# Designing a nanobody against NusB

The target is the transcription antitermination protein NusB from Gammaproteobacteria.

Target sequence: MSKRKLIESRKSARFFLIQALYQWQIAQNSLSEISANLADNPKFSEANSEYFHEALQGITQKRTELNQLLNPFLDRDIENVDPIERSILWLGAYELENQPDIPYKSVINEAVELAKQFGAEGSHRYINGVLDKLAKTIPSRQAENVK

Starting nanobody, numbered sequentially along the chain: QVQLVESGGGSVQAGGSLRLSCAASGNTDSLYNMGWFRQAPGKEREGVAALMKSGGFAYYADSVKGRFTVSLDNAKNTVYLQMNSLKPEDTALYYCAATTSSGFLSFFRGQRVTYWGQGTQVTVSA

The predicted pose of the binder on its target:
């Protein structure tokens, strides 16, 4: 798979991850039920399947850890952040911590794009600010955090 | 250049069901989000249920979760609202809405709506 195709398939996976994480928060469906429902969308075949399933499982298993990472930089308790914005923050934090091969700038830019698609007025600015502050605290990202 | 035409409104007893339809015509490929708003007498218009046209994602007001289902038939460019377990509090004029802009929550909050339908009345008697 080419580098361009890998990037595009991960971008598609992130789009579907926001939908899956939202459903997981709101409904009592299992991860396999959520994944099966998303597979009915023809565009889901464009998503990187391995990345989607790995991230979905990782984020849902690490909810408490991700909340702890994000909390210092939020303007309110994570439980009062809209579930859509929370899903984007979770995915961004997960990638910053667990996907060192994805450049920090790319993680934040992709989160901003998701916030523009799913969010409200100002969501992308809020998410950018939170994830930028978080990234500066992650040791593996220190060299990238120079402006 | 999109026109939205609602149908399916009417009167029903509490506990009953109704299905609203909204047929979109014109340049429907330009649409990002579609959904339903409602306005009860003396209240502000509020988002009820909406979805992304690209697929899969549906979002609901807390007051209707578990009772209402929004869906889209892309082939017919028609969005539906299935309303079950209706309450007198659901009585309102229901509007179909759509946007050519991204920003789903902005759309749901009524801040970025490009097209409105004329509305269809839903009346739920005790």
């Amino acid at each position: 798979m080419s580098k361009r195709k890998l990037i595009e398939s991960r971008k598609s996976a992130r789009f579907f991850l926001i939908q899956a994480l939202y459903q997981w928060q709101i409904a009592q469906n299992s991860l396999s039920e959520i994944s099966a429902n998303l597979a009915d969308n023809p565009k889901f075949s464009e998503a990187n399947s391995e990345y989607f399933h790995e991230a979905l499982q990782g984020i849902t298993q690490k909810r408490t850890e991700l909340n702890q990472l994000l909390n210092p930089f939020l303007d309110r308790d994570i439980e009062n952040v809209d579930p859509i914005e929370r899903s984007i923050l979770w995915l961004g934090a997960y990638e910053l911590e667990n996907q060192p091969d994805i450049p920090y700038k790319s993680v934040i830019n992709e989160a901003v794009e998701l916030a523009k698609q799913f969010g409200a007025e100002g969501s992308h600015r809020y998410i950018n600010g939170v994830l930028d502050k978080l990234a500066k605290t992650i040791p593996s990202r220190q060299a990238e955090n120079v402006k | 250049q999109v026109q939205l035409v609602e149908s399916g409104g009417g009167s029903v007893q509490a506990g009953g069901s109704l299905r609203l339809s909204c047929a979109a015509s014109g340049n429907t490929d330009s649409l990002y989000n579609m959904g339903w708003f409602r306005q009860a007498p003396g209240k502000e218009r509020e988002g009820v249920a909406a979805l992304m046209k690209s697929g899969g994602f549906a979002y609901y007001a807390d007051s209707v979760k578990g009772r209402f289902t929004v869906s889209l038939d892309n082939a017919k460019n028609t969005v539906y609202l299935q309303m079950n377990s209706l309450k007198p509090e659901d009585t309102a004029l229901y509007y179909c809405a759509a946007t050519t802009s991204s920003g789903f929550l902005s759309f749901f909050r009524g801040q970025r709506v490009t097209y409105w339908g004329q509305g269809t009345q839903v009346t739920v008697s005790a």

All structures and binding effects described here are computer predictions, not measurements.

Design 1. In the nanobody's CDR3 loop, S102 hydrogen-bonds to the backbone of target K116. What does the mutation S102E do?
Result: Predicted binding is stronger, and this becomes the running best. E102 gives up that bond and rests against target Q117, while binder K65 gains contact with target I26. The longer side chain may help by covering more surface.

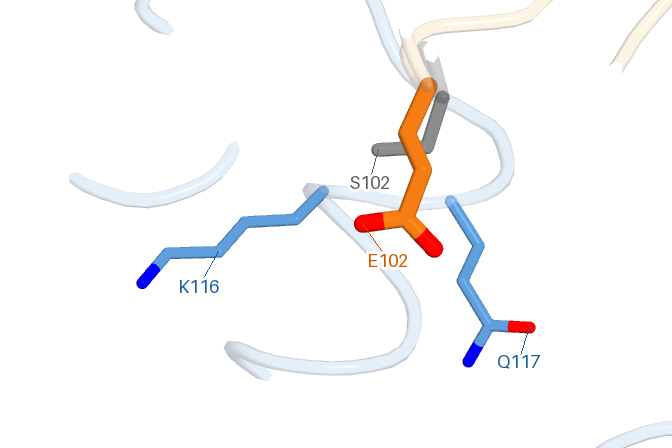
S102E beside target K116 and Q117, with the old side chain gray, the new one orange and target residues blue. In every panel, a dashed line is a polar contact in that particular model; the text follows the consensus of the predictions, so the two can differ.

Design 2. Also in CDR3, F104 lies against target F118 and forms backbone hydrogen bonds with target Q117 and G119, whereas binder Q111 makes no lasting contact. How do F104L and Q111H fare together?
Result: The pair strengthens predicted binding and is kept. L104 retains the Q117 bond and F118 contact but loses the G119 bond, and H111 stays unengaged. A smaller hydrophobic residue may fit better at 104, though neither mutation is tested alone.

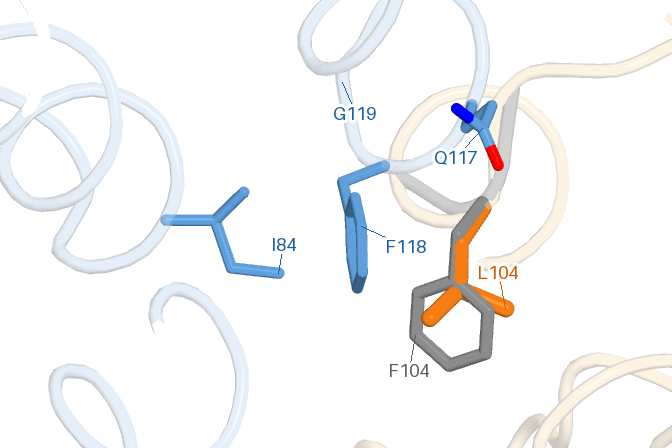
F104L among target I84, Q117, F118 and G119.

Design 3. S54 in CDR2 only grazes target F15 and K43, and R112 in CDR3 forms a salt bridge with target E121. What follows from S54E plus R112K?
Result: Predicted binding is about the same, so neither is kept. E54 remains at the fringe, and K112 merely brushes E121. Either both mutations matter little or their effects cancel.

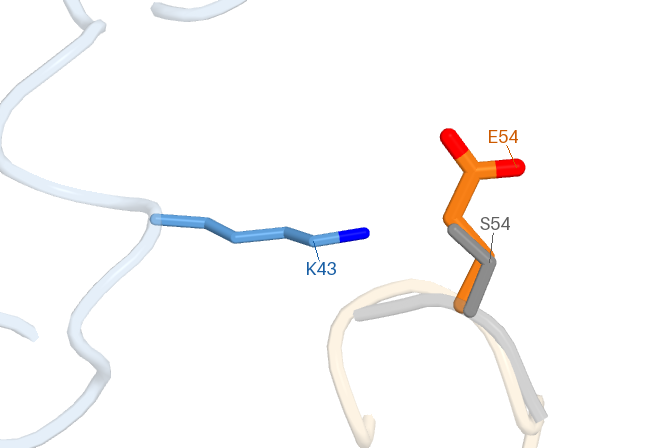
S54E near target K43.

Design 4. Y59 in CDR2 touches target Y22 and I84 and hydrogen-bonds to target D82. G103 in CDR3 pairs its backbone with that of target K116 and Q117. What happens with Y59M and G103T?
Result: Predicted binding is much weaker, and both are dropped. M59 keeps only I84, and T103 trades its backbone bonds for contact with target A120. Binder L105 also loses target I84, and binder S106 its bond to target G119. Both the missing tyrosine and a branched residue disturbing the loop could contribute.

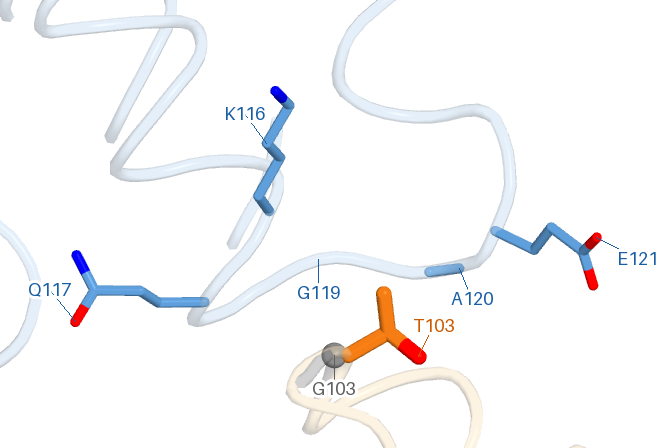
G103T alongside target K116, Q117, G119 and A120.

Design 5. Binder R112 still forms its salt bridge with target E121. What does R112K do alone?
Result: There is little change in predicted binding, and the running best stands. The shorter lysine makes no persistent target contact, so this salt bridge appears dispensable.

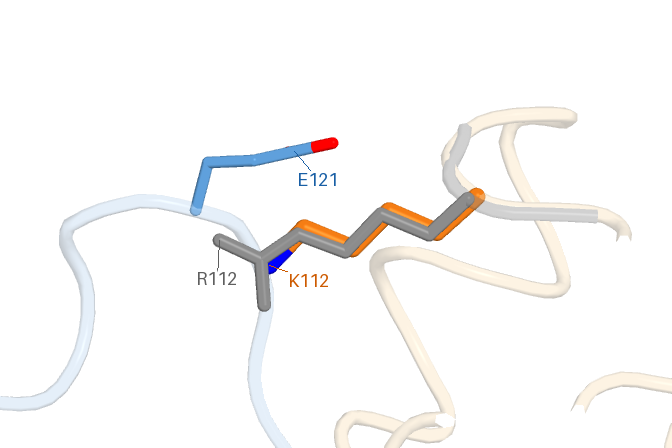
R112K near target E121.

Design 6. Binder G103 holds target K116 and Q117 through backbone bonds. What if G103N is the only mutation?
Result: Predicted binding weakens, so glycine stays. N103 bonds to the K116 backbone and touches target A120, but loses the Q117 bond. Glycine, having no side chain, probably lets the loop adopt the shape needed for close backbone pairing.

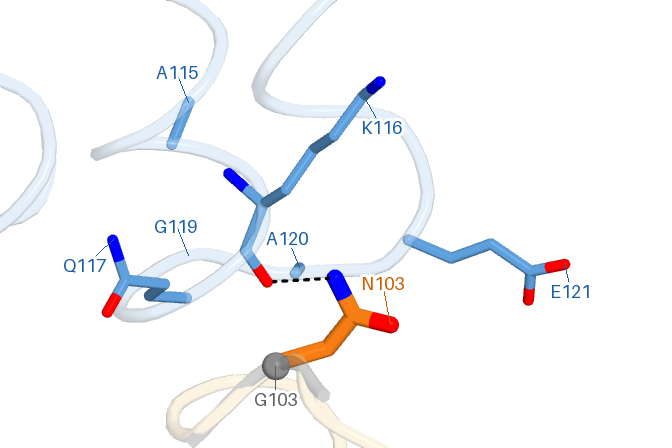
G103N alongside target K116, Q117 and A120.

Design 7. F57 in CDR2 nestles among target Q19, Y22, I84 and F118, while binder L104 contacts target Q117 and F118. How does F57Y fare with the reversion L104F?
Result: Much weaker predicted binding rules the pair out. Y57 keeps Q19 but leaves Y22, I84 and F118 for target Q23 and L38. F104 regains its bond to target G119. The reversion may cost something, but the size of the drop suggests that the added hydroxyl also suits this largely hydrophobic site poorly.

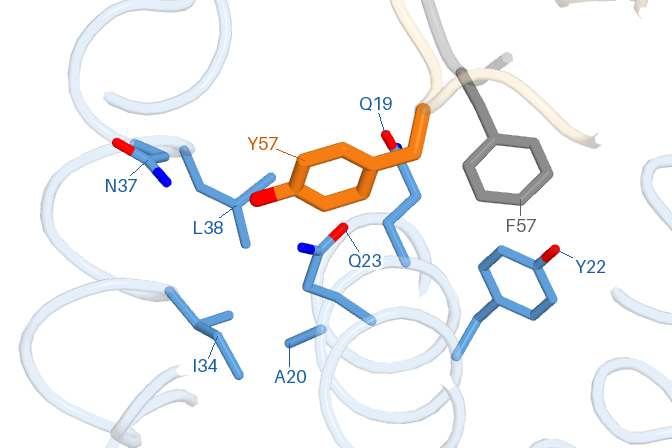
F57Y among target Q19, Y22, Q23 and L38.

Design 8. M34 in CDR1 has no regular contact with NusB. Does M34L make a difference?
Result: Predicted binding is essentially unchanged, and methionine stays. Leucine does not engage the target either, consistent with a conservative swap outside the interface.

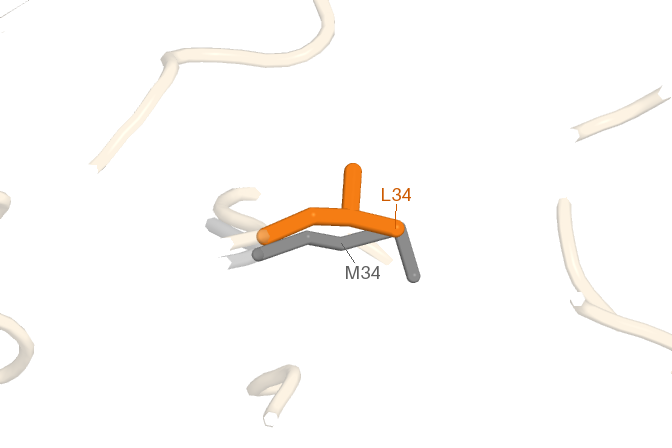
M34L, with no target residue near enough to draw.

Design 9. N33 in CDR1 has no stable partner on NusB, and binder S54 skims target F15 and K43. What comes of N33F with S54E?
Result: Predicted binding is stronger, and both join the running best. F33 lightly touches target Q117, and E54 now forms a salt bridge with K43. Since S54E brings neither that bridge nor a gain in design 3, F33 may help directly or by shifting how the loops sit.

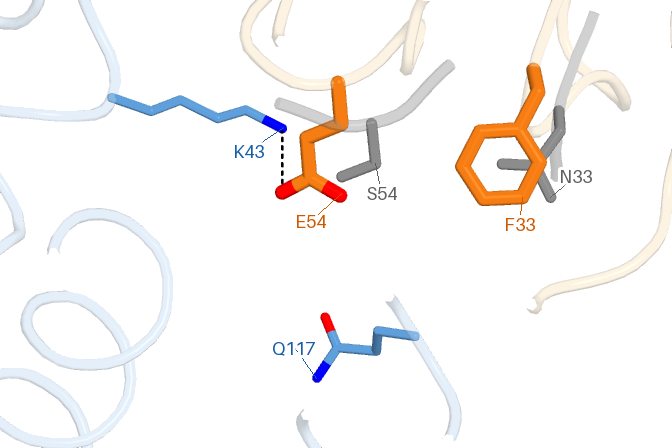
S54E and N33F with target K43 and Q117.

Design 10. A58 in CDR2 just brushes target Y22. L105 in CDR3 lies against target D82, I84, G119 and A120, with backbone bonds to target F118 and G119. What do A58P and L105R do?
Result: They make predicted binding much weaker and are discarded. P58 still only brushes Y22. R105 keeps leucine's contacts and adds salt bridges with target D82 and E85, while binder R112 loses its bridge to target E121. These contacts do not explain the drop. Backbone strain from proline and the cost of burying arginine's charge are both possibilities.

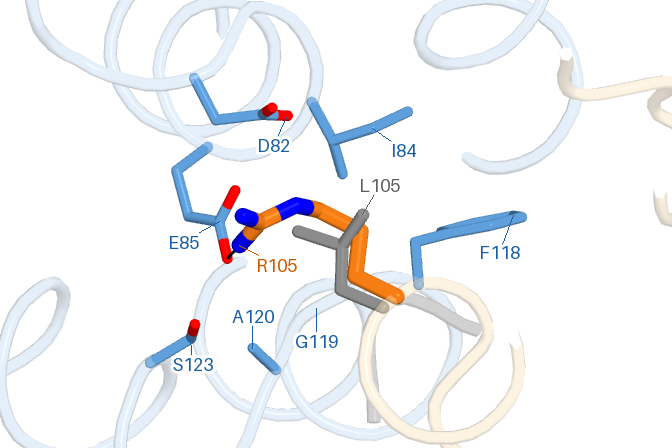
L105R among target D82, I84, E85, F118 and G119.

Design 11. Binder L104 leans on target F118 and bonds to the backbone of target Q117. What is the effect of L104N, similar in size but polar?
Result: Predicted binding is far weaker, and leucine stays. No reliable bound structure emerges, so the new contacts are unknown. A plausible reading is that F118 needs a hydrophobic partner.

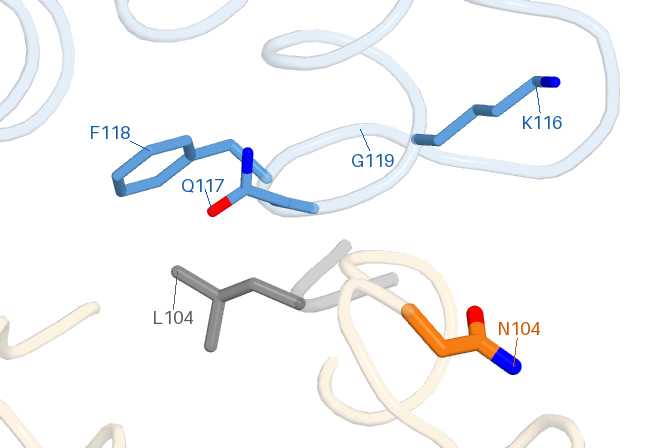
L104N laid onto the earlier design's pose, beside target K116, Q117, F118 and G119.

Design 12. Binder Y59 contacts target Y22, D82 and I84, and binder L104 contacts target Q117 and F118. What if Y59H accompanies L104N?
Result: Again predicted binding is much weaker, and neither is kept. H59 touches I84 and hydrogen-bonds to Y22 but loses D82, while N104 keeps the Q117 bond but loses F118. Binder G103 and L105 shed contacts too, suggesting a loosened loop. L104N could account for the drop, leaving histidine's effect unclear.

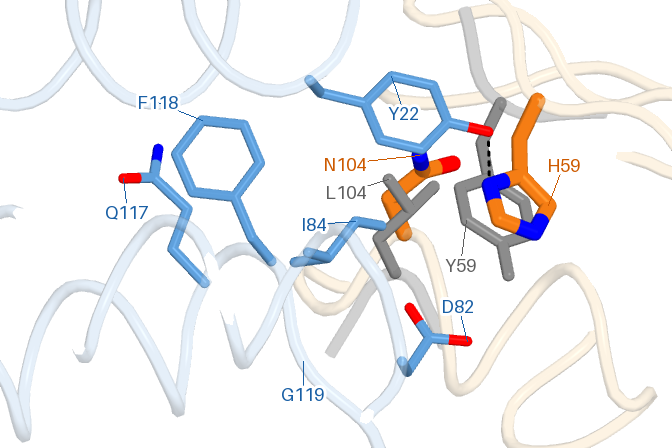
Y59H and L104N with target Y22, D82, I84, Q117 and F118.

Design 13. Binder Y59 spans target Y22, D82 and I84, and binder G103 pairs with target K116 and Q117. How do Y59V and G103Q compare?
Result: Weaker predicted binding leaves the running best in place. V59 reaches only Y22, and Q103 exchanges its pairing for a bond to the backbone of target E121. Binder R109 gains a salt bridge with D82, but the new polar contacts apparently cannot replace those lost.

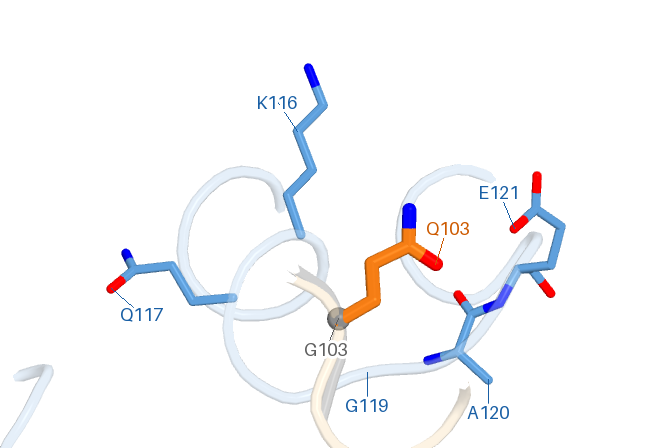
G103Q alongside target K116, Q117 and E121.

Design 14. M52 in CDR2 rests on target F15 and F118, while S101 in CDR3 makes no sustained contact. What happens with M52L and S101L?
Result: Predicted binding grows stronger, and both are carried forward. L52 keeps only F15, and L101 remains unengaged. Binder E102 regains contact with target Q117, and binder L104 gains target I84 and a backbone bond to F118. The salt bridges of binder E54 and R112 disappear. Either mutation may let CDR3 settle closer, which seems to outweigh those charge pairs.

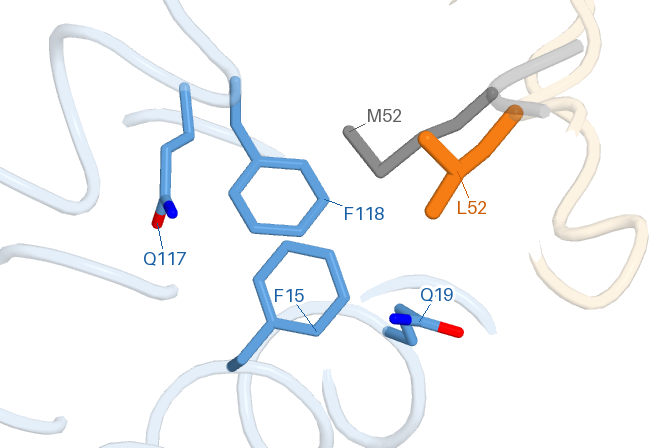
M52L among target F15, Q19, Q117 and F118.

Design 15. Binder A58, between F57 and Y59, has only glancing contact with target Y22. What does A58P do by itself?
Result: Predicted binding is much weaker, so alanine stays. P58 hardly touches Y22 either, but binder Y59 no longer rests on target D82, and binder L104 loses target I84 and its bond to target F118. Proline restricts the backbone and lacks an amide hydrogen, so it probably distorts this segment. It could also explain design 10, leaving L105R unresolved.

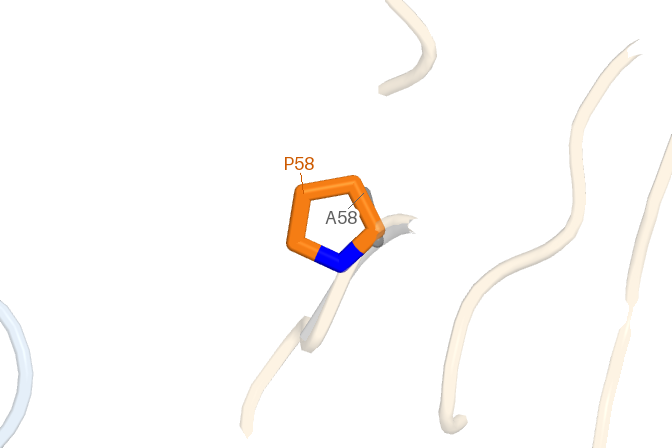
A58P, with no target residue close enough to show.

Design 16. G55 in CDR2 grazes target N41. Binder L104 touches target I84 and F118, with backbone bonds to target Q117 and F118. What do G55A and L104I bring?
Result: The pair gives far weaker predicted binding and is dropped. A55 meets target F15 and hydrogen-bonds through its backbone to N41, and binder E54 regains its bridge to target K43. I104 still touches F118 but loses I84 and its backbone bonds. Isoleucine's branch next to the backbone may disrupt the pairing, although losing G55 could also matter.

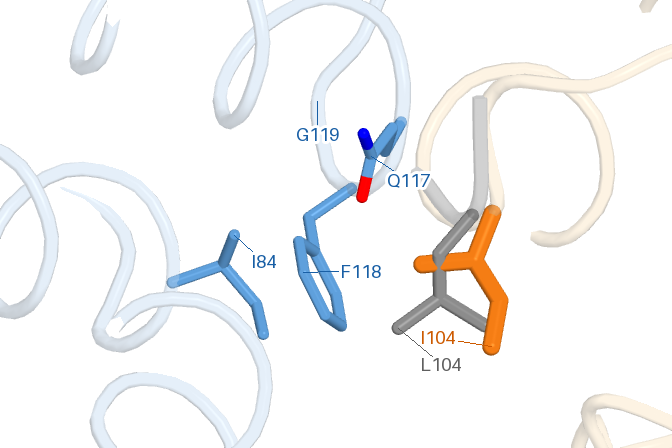
L104I among target I84, Q117, F118 and G119.

The overall best is design 14, carrying N33F, M52L, S54E, S101L, S102E, F104L and Q111H. Its predicted binding is much stronger than the starting nanobody's, and its interface is modelled with confidence.

Final sequence: QVQLVESGGGSVQAGGSLRLSCAASGNTDSLYFMGWFRQAPGKEREGVAALLKEGGFAYYADSVKGRFTVSLDNAKNTVYLQMNSLKPEDTALYYCAATTLEGLLSFFRGHRVTYWGQGTQVTVSA

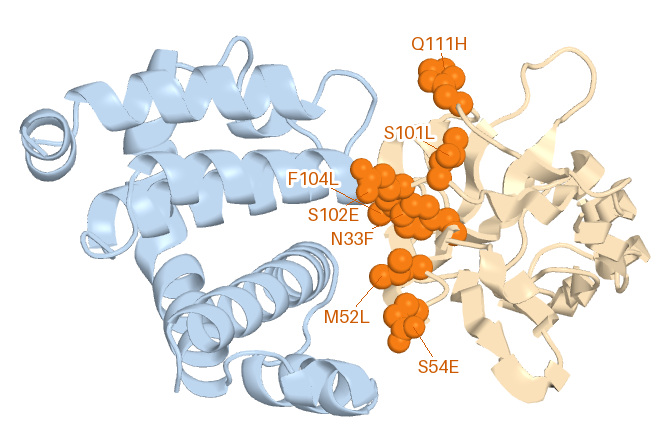
The final complex, with NusB pale blue, the nanobody pale orange and side chains that differ from the start as orange spheres.

Against NusB, the predictions favor a binder whose CDR3 residues 103 to 106 pair backbone to backbone with target K116 to G119. That stretch does best with glycine at 103 and leucine at 104, whose hydrophobic side chain meets target I84 and F118. On either side, binder E102 lies along target K116 and Q117, and binder L105 covers target D82, I84 and A120.

In CDR2, the predictions favor phenylalanine at 57 against target Y22, I84 and F118, and tyrosine at 59, which combines ring packing with a hydrogen bond to target D82. Leucine at 52 supplies a hydrophobic partner for target F15. These preferences are less certain because they rest on paired mutations.

The predictions argue against proline at binder position 58, a larger residue at 103 and polar asparagine at 104, and more tentatively against isoleucine at 104 or tyrosine at 57. Salt bridges to target K43 and E121 appear optional, and worth less than close backbone pairing and hydrophobic fit.